# Minibinder variants against a Dictyostelium J domain

The binder covered a largely helical surface on the J domain of DnaJ homolog subfamily C member 3 homolog from Dictyostelium discoideum. The site comprised a lysine-rich helix with an exposed isoleucine, the histidine-proline-aspartate motif after it, and part of a neighboring helix. All structures and binding effects here were predicted by computation, and none was measured.

Target sequence: DYYKILGIQKSATPEEIKKAFKKLAIKNHPDKSTETDKEKAQQIYMDINEAYEALKDEEKRKRYDMGE

Starting binder, 94 residues: QKSKKIVEENIKKVKLALKELDESKKKYGATEKGRKAFMKKFAEIFEKVKDEEAYDLLVDSVNKPYLKAKNSEEQIRLTKEYLNKILKEVEKNQ

Predicted structure:
């Protein structure tokens, strides 16, 4: 669930999606992360990026919401 | 429609990030340790950025190099390239 990954509601505005992503991208950047398991830290970061790529574009977001 | 003060602060922060990247590379090399040392300093600089446009550009300067690079040397090089592009962009908005 991409909305859960970004910590936002399904009703989030495009602005809220962008802000959530950018905050998490710095917090969870693997070169800053306190996660000791390097593979887990990378997976968390990739999940955040995947969620944003799916939700940042209005057309992709609509497809995700319908096929979920 | 940014004020002169906001533009000057953005320039200062980007220049500081470039200085910290160079210093981390000098101290630790183009290594994972160098990347982590830089990112710690970058996060401190980033936390103080209030201008939304500068915020967006600075996130890209660490996110995109991480995703694109094959190794530490390439990541550090790309980070420097992104920060230099941001500096030029911020300077245009004076």
């Amino acid at each position: 669930d991409y909305y859960k990954i970004l910590g936002i509601q399904k009703s989030a505005t495009p602005e809220e999606i962008k802000k959530a992503f950018k905050k998490l991208a710095i917090k969870n950047h693997p070169d800053k992360s306190t996660e000791t398991d390097k593979e887990k830290a990378q997976q968390i970061y990739m999940d955040i990026n995947e969620a944003y790529e799916a939700l940042k574009d209005e057309e992709k977001r609509k497809r995700y919401d319908m096929g979920e | 429609q940014k004020s002169k003060k906001i533009v000057e602060e953005n320039i200062k922060k980007v220049k500081l990030a470039l200085k910290e990247l160079d210093e981390s590379k000098k101290k630790y090399g183009a290594t994972e340790k160098g990347r982590k040392a830089f990112m710690k300093k970058f996060a401190e600089i980033f936390e103080k950025v209030k201008d939304e446009e500068a915020y967006d550009l600075l996130v890209d300067s660490v996110n995109k190099p991480y995703l694109k690079a094959k190794n530490s040397e390439e990541q550090i090089r790309l980070t420097k390239e992104y920060l230099n592009k941001i500096l030029k962009e911020v300077e245009k908005n004076q």

Binder helices 2 and 3 supplied most of the contacts. Each variant was made from the working design, meaning the best one up to that point, and compared with it. Residues belong to the binder unless assigned to the target.

## 1. A43→L

A43→L was computed to be strongly unfavorable and was dropped. The alanine on helix 2 had rested against target K32, and with leucine the binder could not be reliably placed. The larger side chain probably did not fit.

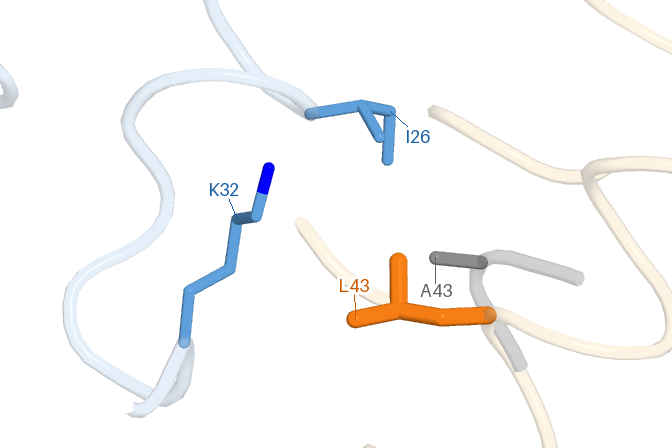
A43→L near target I26 and K32, with the old side chain gray, the new one orange and target residues blue. The close-ups each come from a single predicted structure, whose polar contacts are dashed; the discussion ignores those that don't recur across predictions.

## 2. I86→A

I86→A was computed to be favorable and entered the working design. Neither residue at this helix 4 position made a lasting target contact, so the interface offered no explanation.

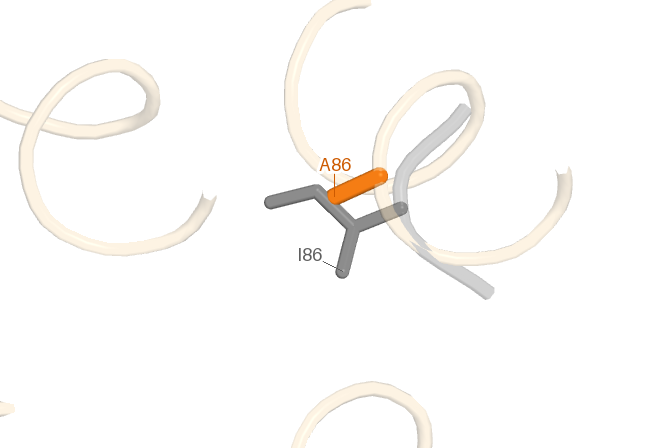
I86→A, with no target residue near enough to draw.

## 3. F46→R

For F46→R, the computed effect was very unfavorable, and phenylalanine stayed. Its ring had reached from helix 2 onto target I26, whereas arginine gave no dependable model of the complex. A charged group was presumably a poor cover for that hydrophobic side chain.

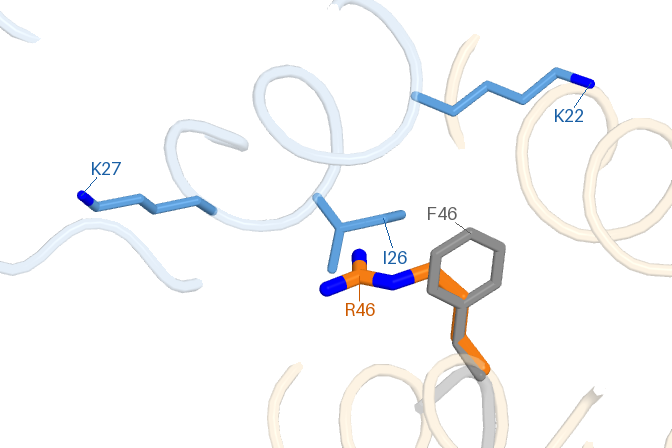
F46→R laid onto the earlier design's pose, beside target K22, I26 and K27.

## 4. E32→T

E32→T was computed to be neutral and was not kept. Threonine gave up the salt bridge from helix 2 to target K38 and formed nothing steady in its place, suggesting that this ion pair contributed little.

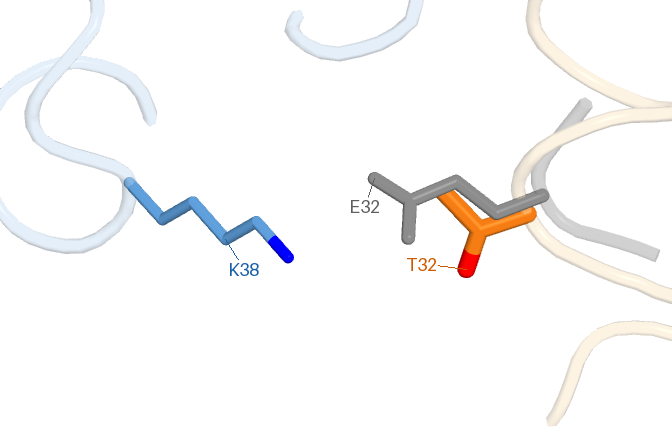
E32→T beside target K38.

## 5. M39→S

M39→S was rejected, having been computed to be highly unfavorable. Methionine had stretched from helix 2 across target H29, D31 and K32, and serine left the binding arrangement uncertain. A short polar side chain probably could not fill that space.

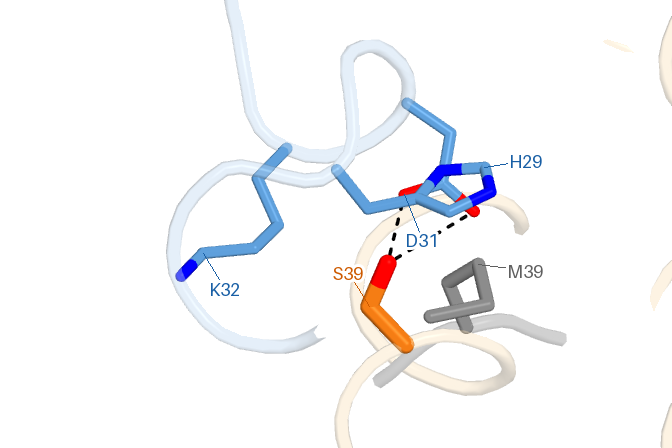
M39→S with target H29, D31 and K32.

## 6. K36→R

K36→R made little computed difference, so lysine remained on helix 2. Arginine still lay against target D31 and added a hydrogen bond to the backbone of target S33, while A43 lost contact with target K32.

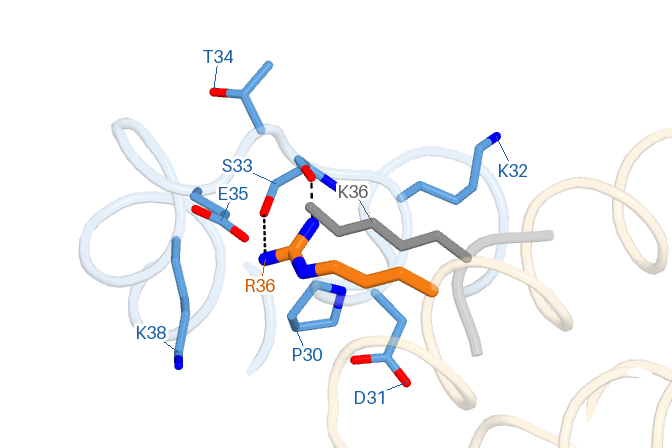
K36→R alongside target P30 through E35 and K38.

## 7. E20→Y

With E20→Y the prediction was essentially unchanged, and the mutation was set aside. Neither glutamate nor tyrosine engaged the target steadily from this helix 1 site.

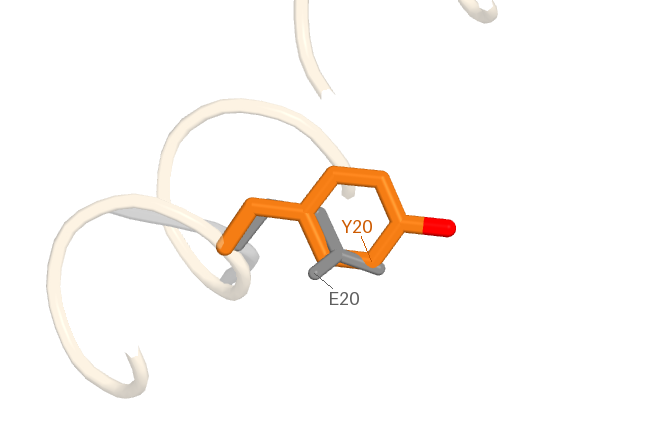
E20→Y, with no target residue in drawing range.

## 8. K13→I + A43→T

Together, K13→I + A43→T were computed to be favorable, and both were carried forward. Position 13 on helix 1 had no persistent target contact before or after. T43 only grazed target K32, where alanine had packed. Threonine was evidently tolerated where the larger leucine had not been, but the gain could not be assigned to either mutation.

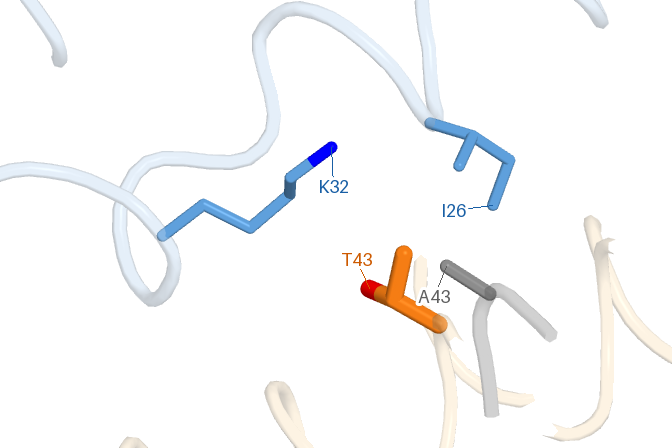
A43→T near target I26 and K32.

## 9. Y55→A

Y55→A, on helix 3, was computed to be favorable and joined the working design. Tyrosine had leaned on target K22, which alanine scarcely reached. M39 and F42 now settled onto target I26, and E52 exchanged a like-charge approach to target E15 for a salt bridge with target K22, although D56 stopped packing against that lysine. Removing the ring may have let the binder seat better along the target helix.

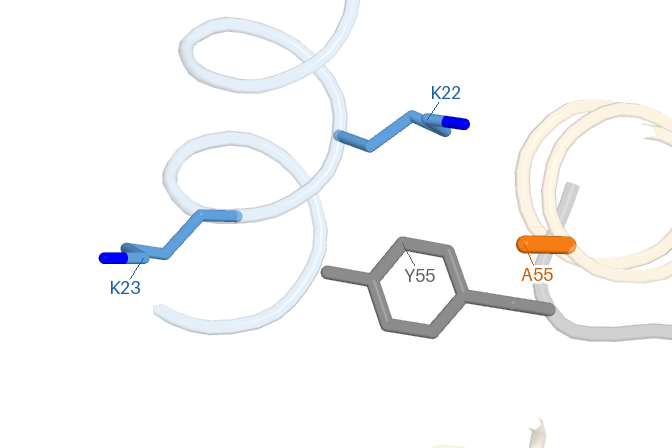
Y55→A beside target K22 and K23.

## 10. Q75→S + N84→K

The helix 4 pair Q75→S + N84→K was computed to be neutral and was left out. Serine lost the glutamine's hydrogen bond to target D31, and position 84 had no steady target partner in either form. That bond appeared dispensable, unless the lysine compensated.

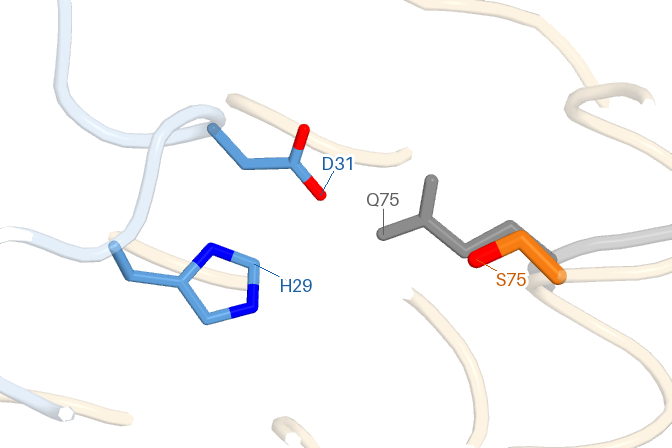
Q75→S with target H29 and D31.

## 11. M39→F

M39→F came out about even in the computation, and methionine was retained. Phenylalanine covered the same target residues, I26, H29, D31 and K32, while D56 regained its packing against target K22. Set beside the serine result, this suggested a need for hydrophobic bulk, with some freedom of shape.

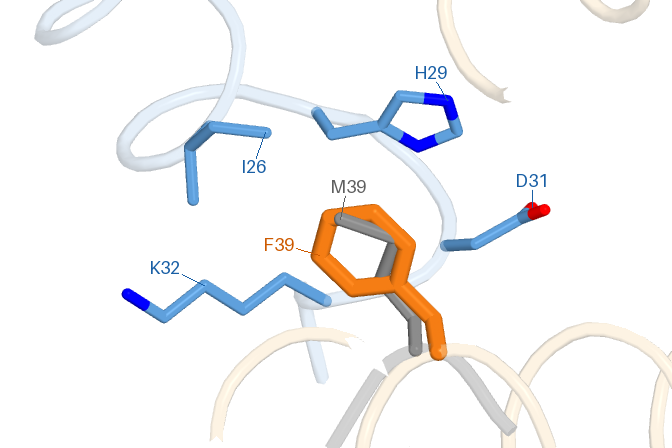
M39→F among target I26, H29, D31 and K32.

## 12. E52→R

The charge reversal E52→R was computed to be neutral and was not adopted. On helix 3, glutamate had paired with target K22, and arginine paired with target E15 instead. Y66 also gained a hydrogen bond to target Q42. Having both charges within reach probably let either side chain serve.

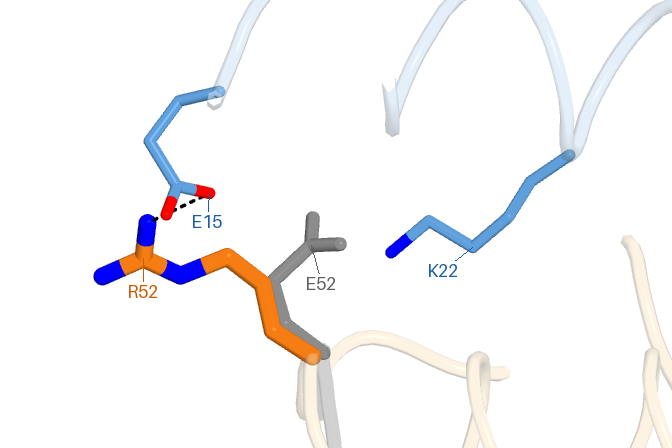
E52→R with target E15 and K22.

## 13. V59→R

V59→R was computed to be unfavorable and was discarded. Valine on helix 3 had sat against target K22 and I26, whereas arginine lay along target F21, K22 and A25. F46 and A55 picked up target K22, but M39 and F42 both lost target I26, and E52 approached the like charge of target E15. The long, charged side chain seemed to disrupt the hydrophobic cluster.

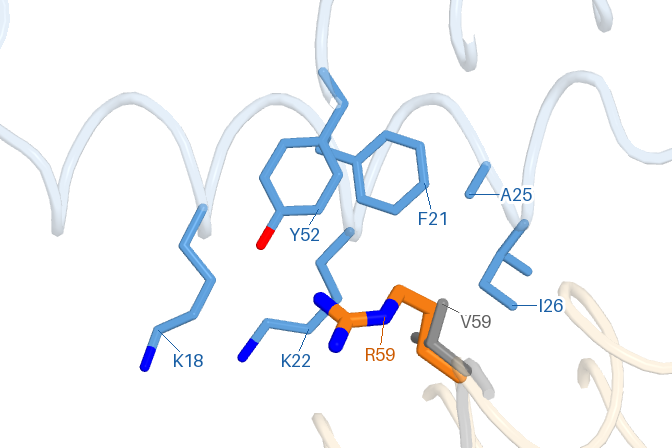
V59→R among target K18, F21, K22, A25, I26 and Y52.

## 14. K36→R + Y66→F

Combining K36→R + Y66→F had no appreciable computed effect, and neither was kept. K36 by now hydrogen-bonded to the target backbone at S33, and arginine added backbone bonds at target P30 and D31. On helix 3, F66 preserved the tyrosine's packing with target H29, P30 and Y45 and also met target Q42, so the hydroxyl looked unnecessary.

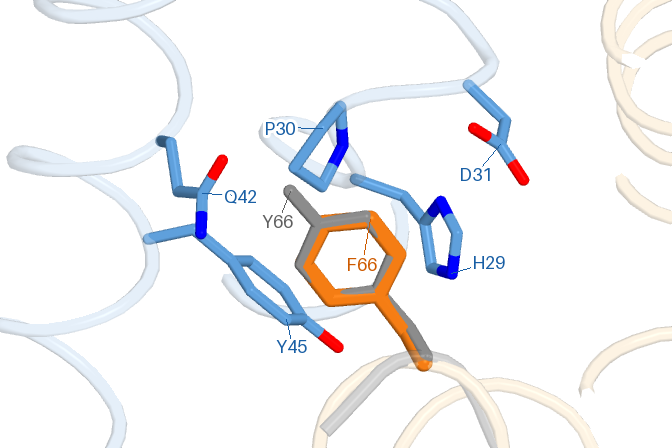
Y66→F near target H29, P30, D31, Q42 and Y45.

## 15. Y66→M

Y66→M was computed to be neutral, leaving tyrosine in place. Methionine maintained contact with target H29, P30 and Y45, though M39 slipped off target I26. A flexible nonpolar chain could apparently stand in for the ring.

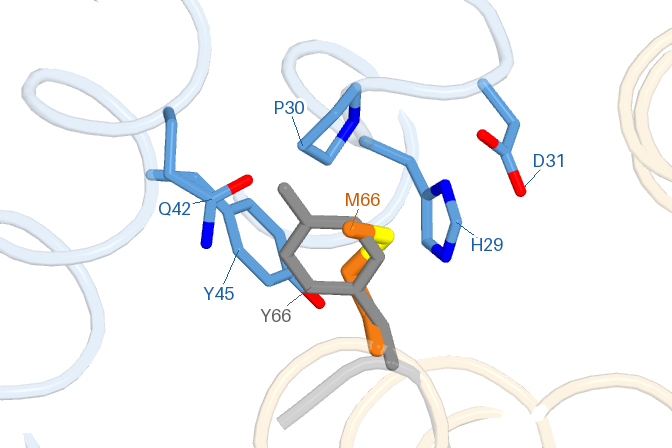
Y66→M near target H29, P30, D31, Q42 and Y45.

## 16. K36→N

K36→N left the prediction much the same and was not carried forward. Asparagine replaced the lysine's packing against target D31 and its bond to the target S33 backbone with a bond to the target D31 backbone. This stretch seemed to accept several kinds of hydrogen-bond donor.

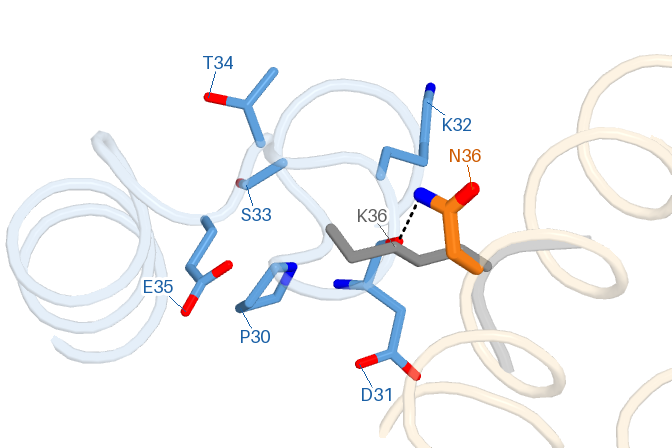
K36→N alongside target P30 through E35.

## 17. V59→S

For V59→S, the computed result was unfavorable, so valine stayed. Serine still touched target K22 but lost target I26, as did F42. N63 lost its hydrogen bond to target N49, while Y66 gained packing and a hydrogen bond with target Q42. Both serine and arginine had given up the isoleucine, pointing to a need for a nonpolar side chain here.

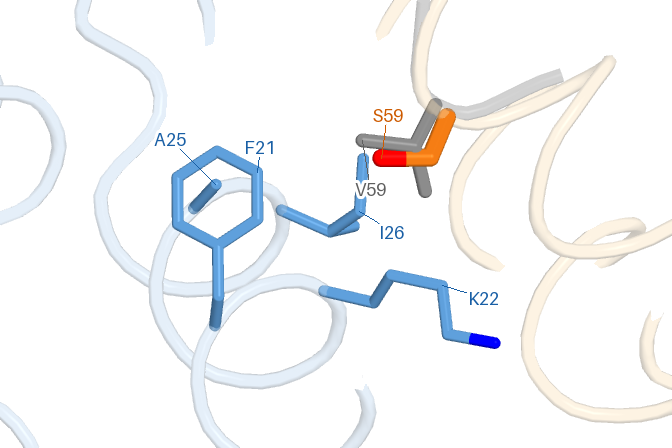
V59→S with target F21, K22, A25 and I26.

## 18. A55→K + Q75→M

A55→K + Q75→M was computed to be neutral and was passed over. Lysine restored packing against target K22, methionine traded the hydrogen bond to target D31 for glancing contact with target H29 and D31, and M39 lost target I26. In this pairing at least, position 55 tolerated a long side chain.

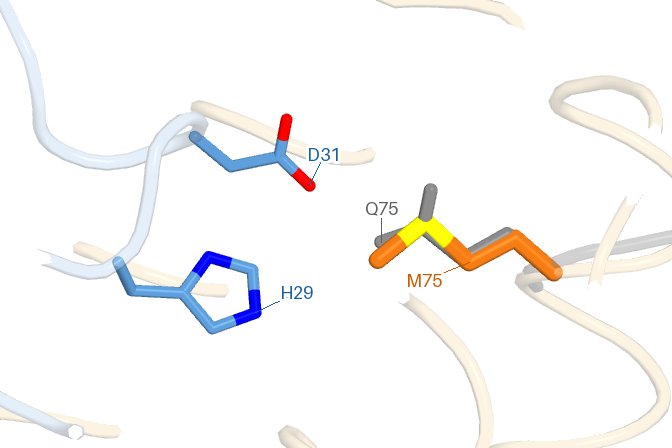
Q75→M beside target H29 and D31.

## 19. E32→R + L67→P

E32→R + L67→P was computed to be unfavorable and was rejected. Arginine exchanged the salt bridge to target K38 and a like-charge approach to target E35 for hydrogen bonds to target P30 and S33. Proline lost the leucine's packing against target M46 and N49. Elsewhere, K36 and T43 gained target K32, Y66 shifted from target H29 to Q42, and M39 lost target I26. Proline may have distorted helix 3, but neither mutation was tested alone.

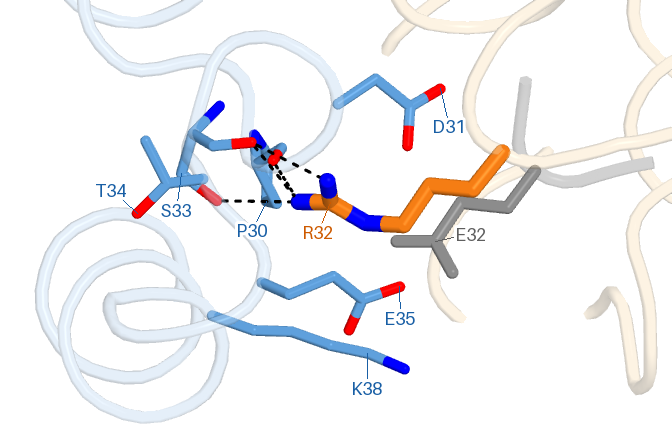
E32→R near target P30, D31, S33, T34, E35 and K38.

## What the target wants from a binder

The best design was variant 9, carrying K13→I + A43→T + Y55→A + I86→A. It was computed to be far more favorable than the start, with a confidently predicted interface.

Final sequence: QKSKKIVEENIKIVKLALKELDESKKKYGATEKGRKAFMKKFTEIFEKVKDEEAADLLVDSVNKPYLKAKNSEEQIRLTKEYLNKALKEVEKNQ

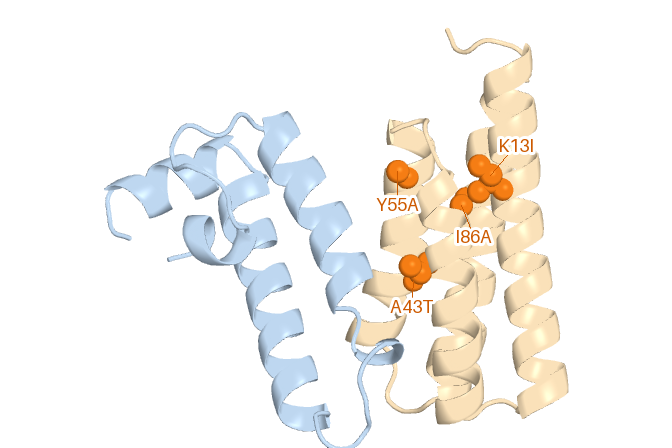
The final complex, with the target pale blue, the binder pale orange and side chains that differ from the start as orange spheres.

The predictions favored a hydrophobic cluster around target I26, formed by M39, F42, T43, F46 and V59. They supported methionine or phenylalanine at 39, a small residue at 43, phenylalanine at 46 and a compact nonpolar residue at 59. Nearby, alanine was preferred to tyrosine at 55.

Around this core, position 66 accepted tyrosine, methionine or, in a paired variant, phenylalanine, and L67 covered target M46 and N49. D56 paired with target K18 and K22, R35 with target D31, V62 with target H29, and N63 with target Y45 and N49, though these four were never varied. Polar contacts at 32, 36, 52 and 75 appeared exchangeable, and extra hydrogen bonds brought no clear predicted gain.

The predictions argued against serine at 39 or 59, arginine at 46 or 59, leucine at 43 and, less certainly, proline at 67.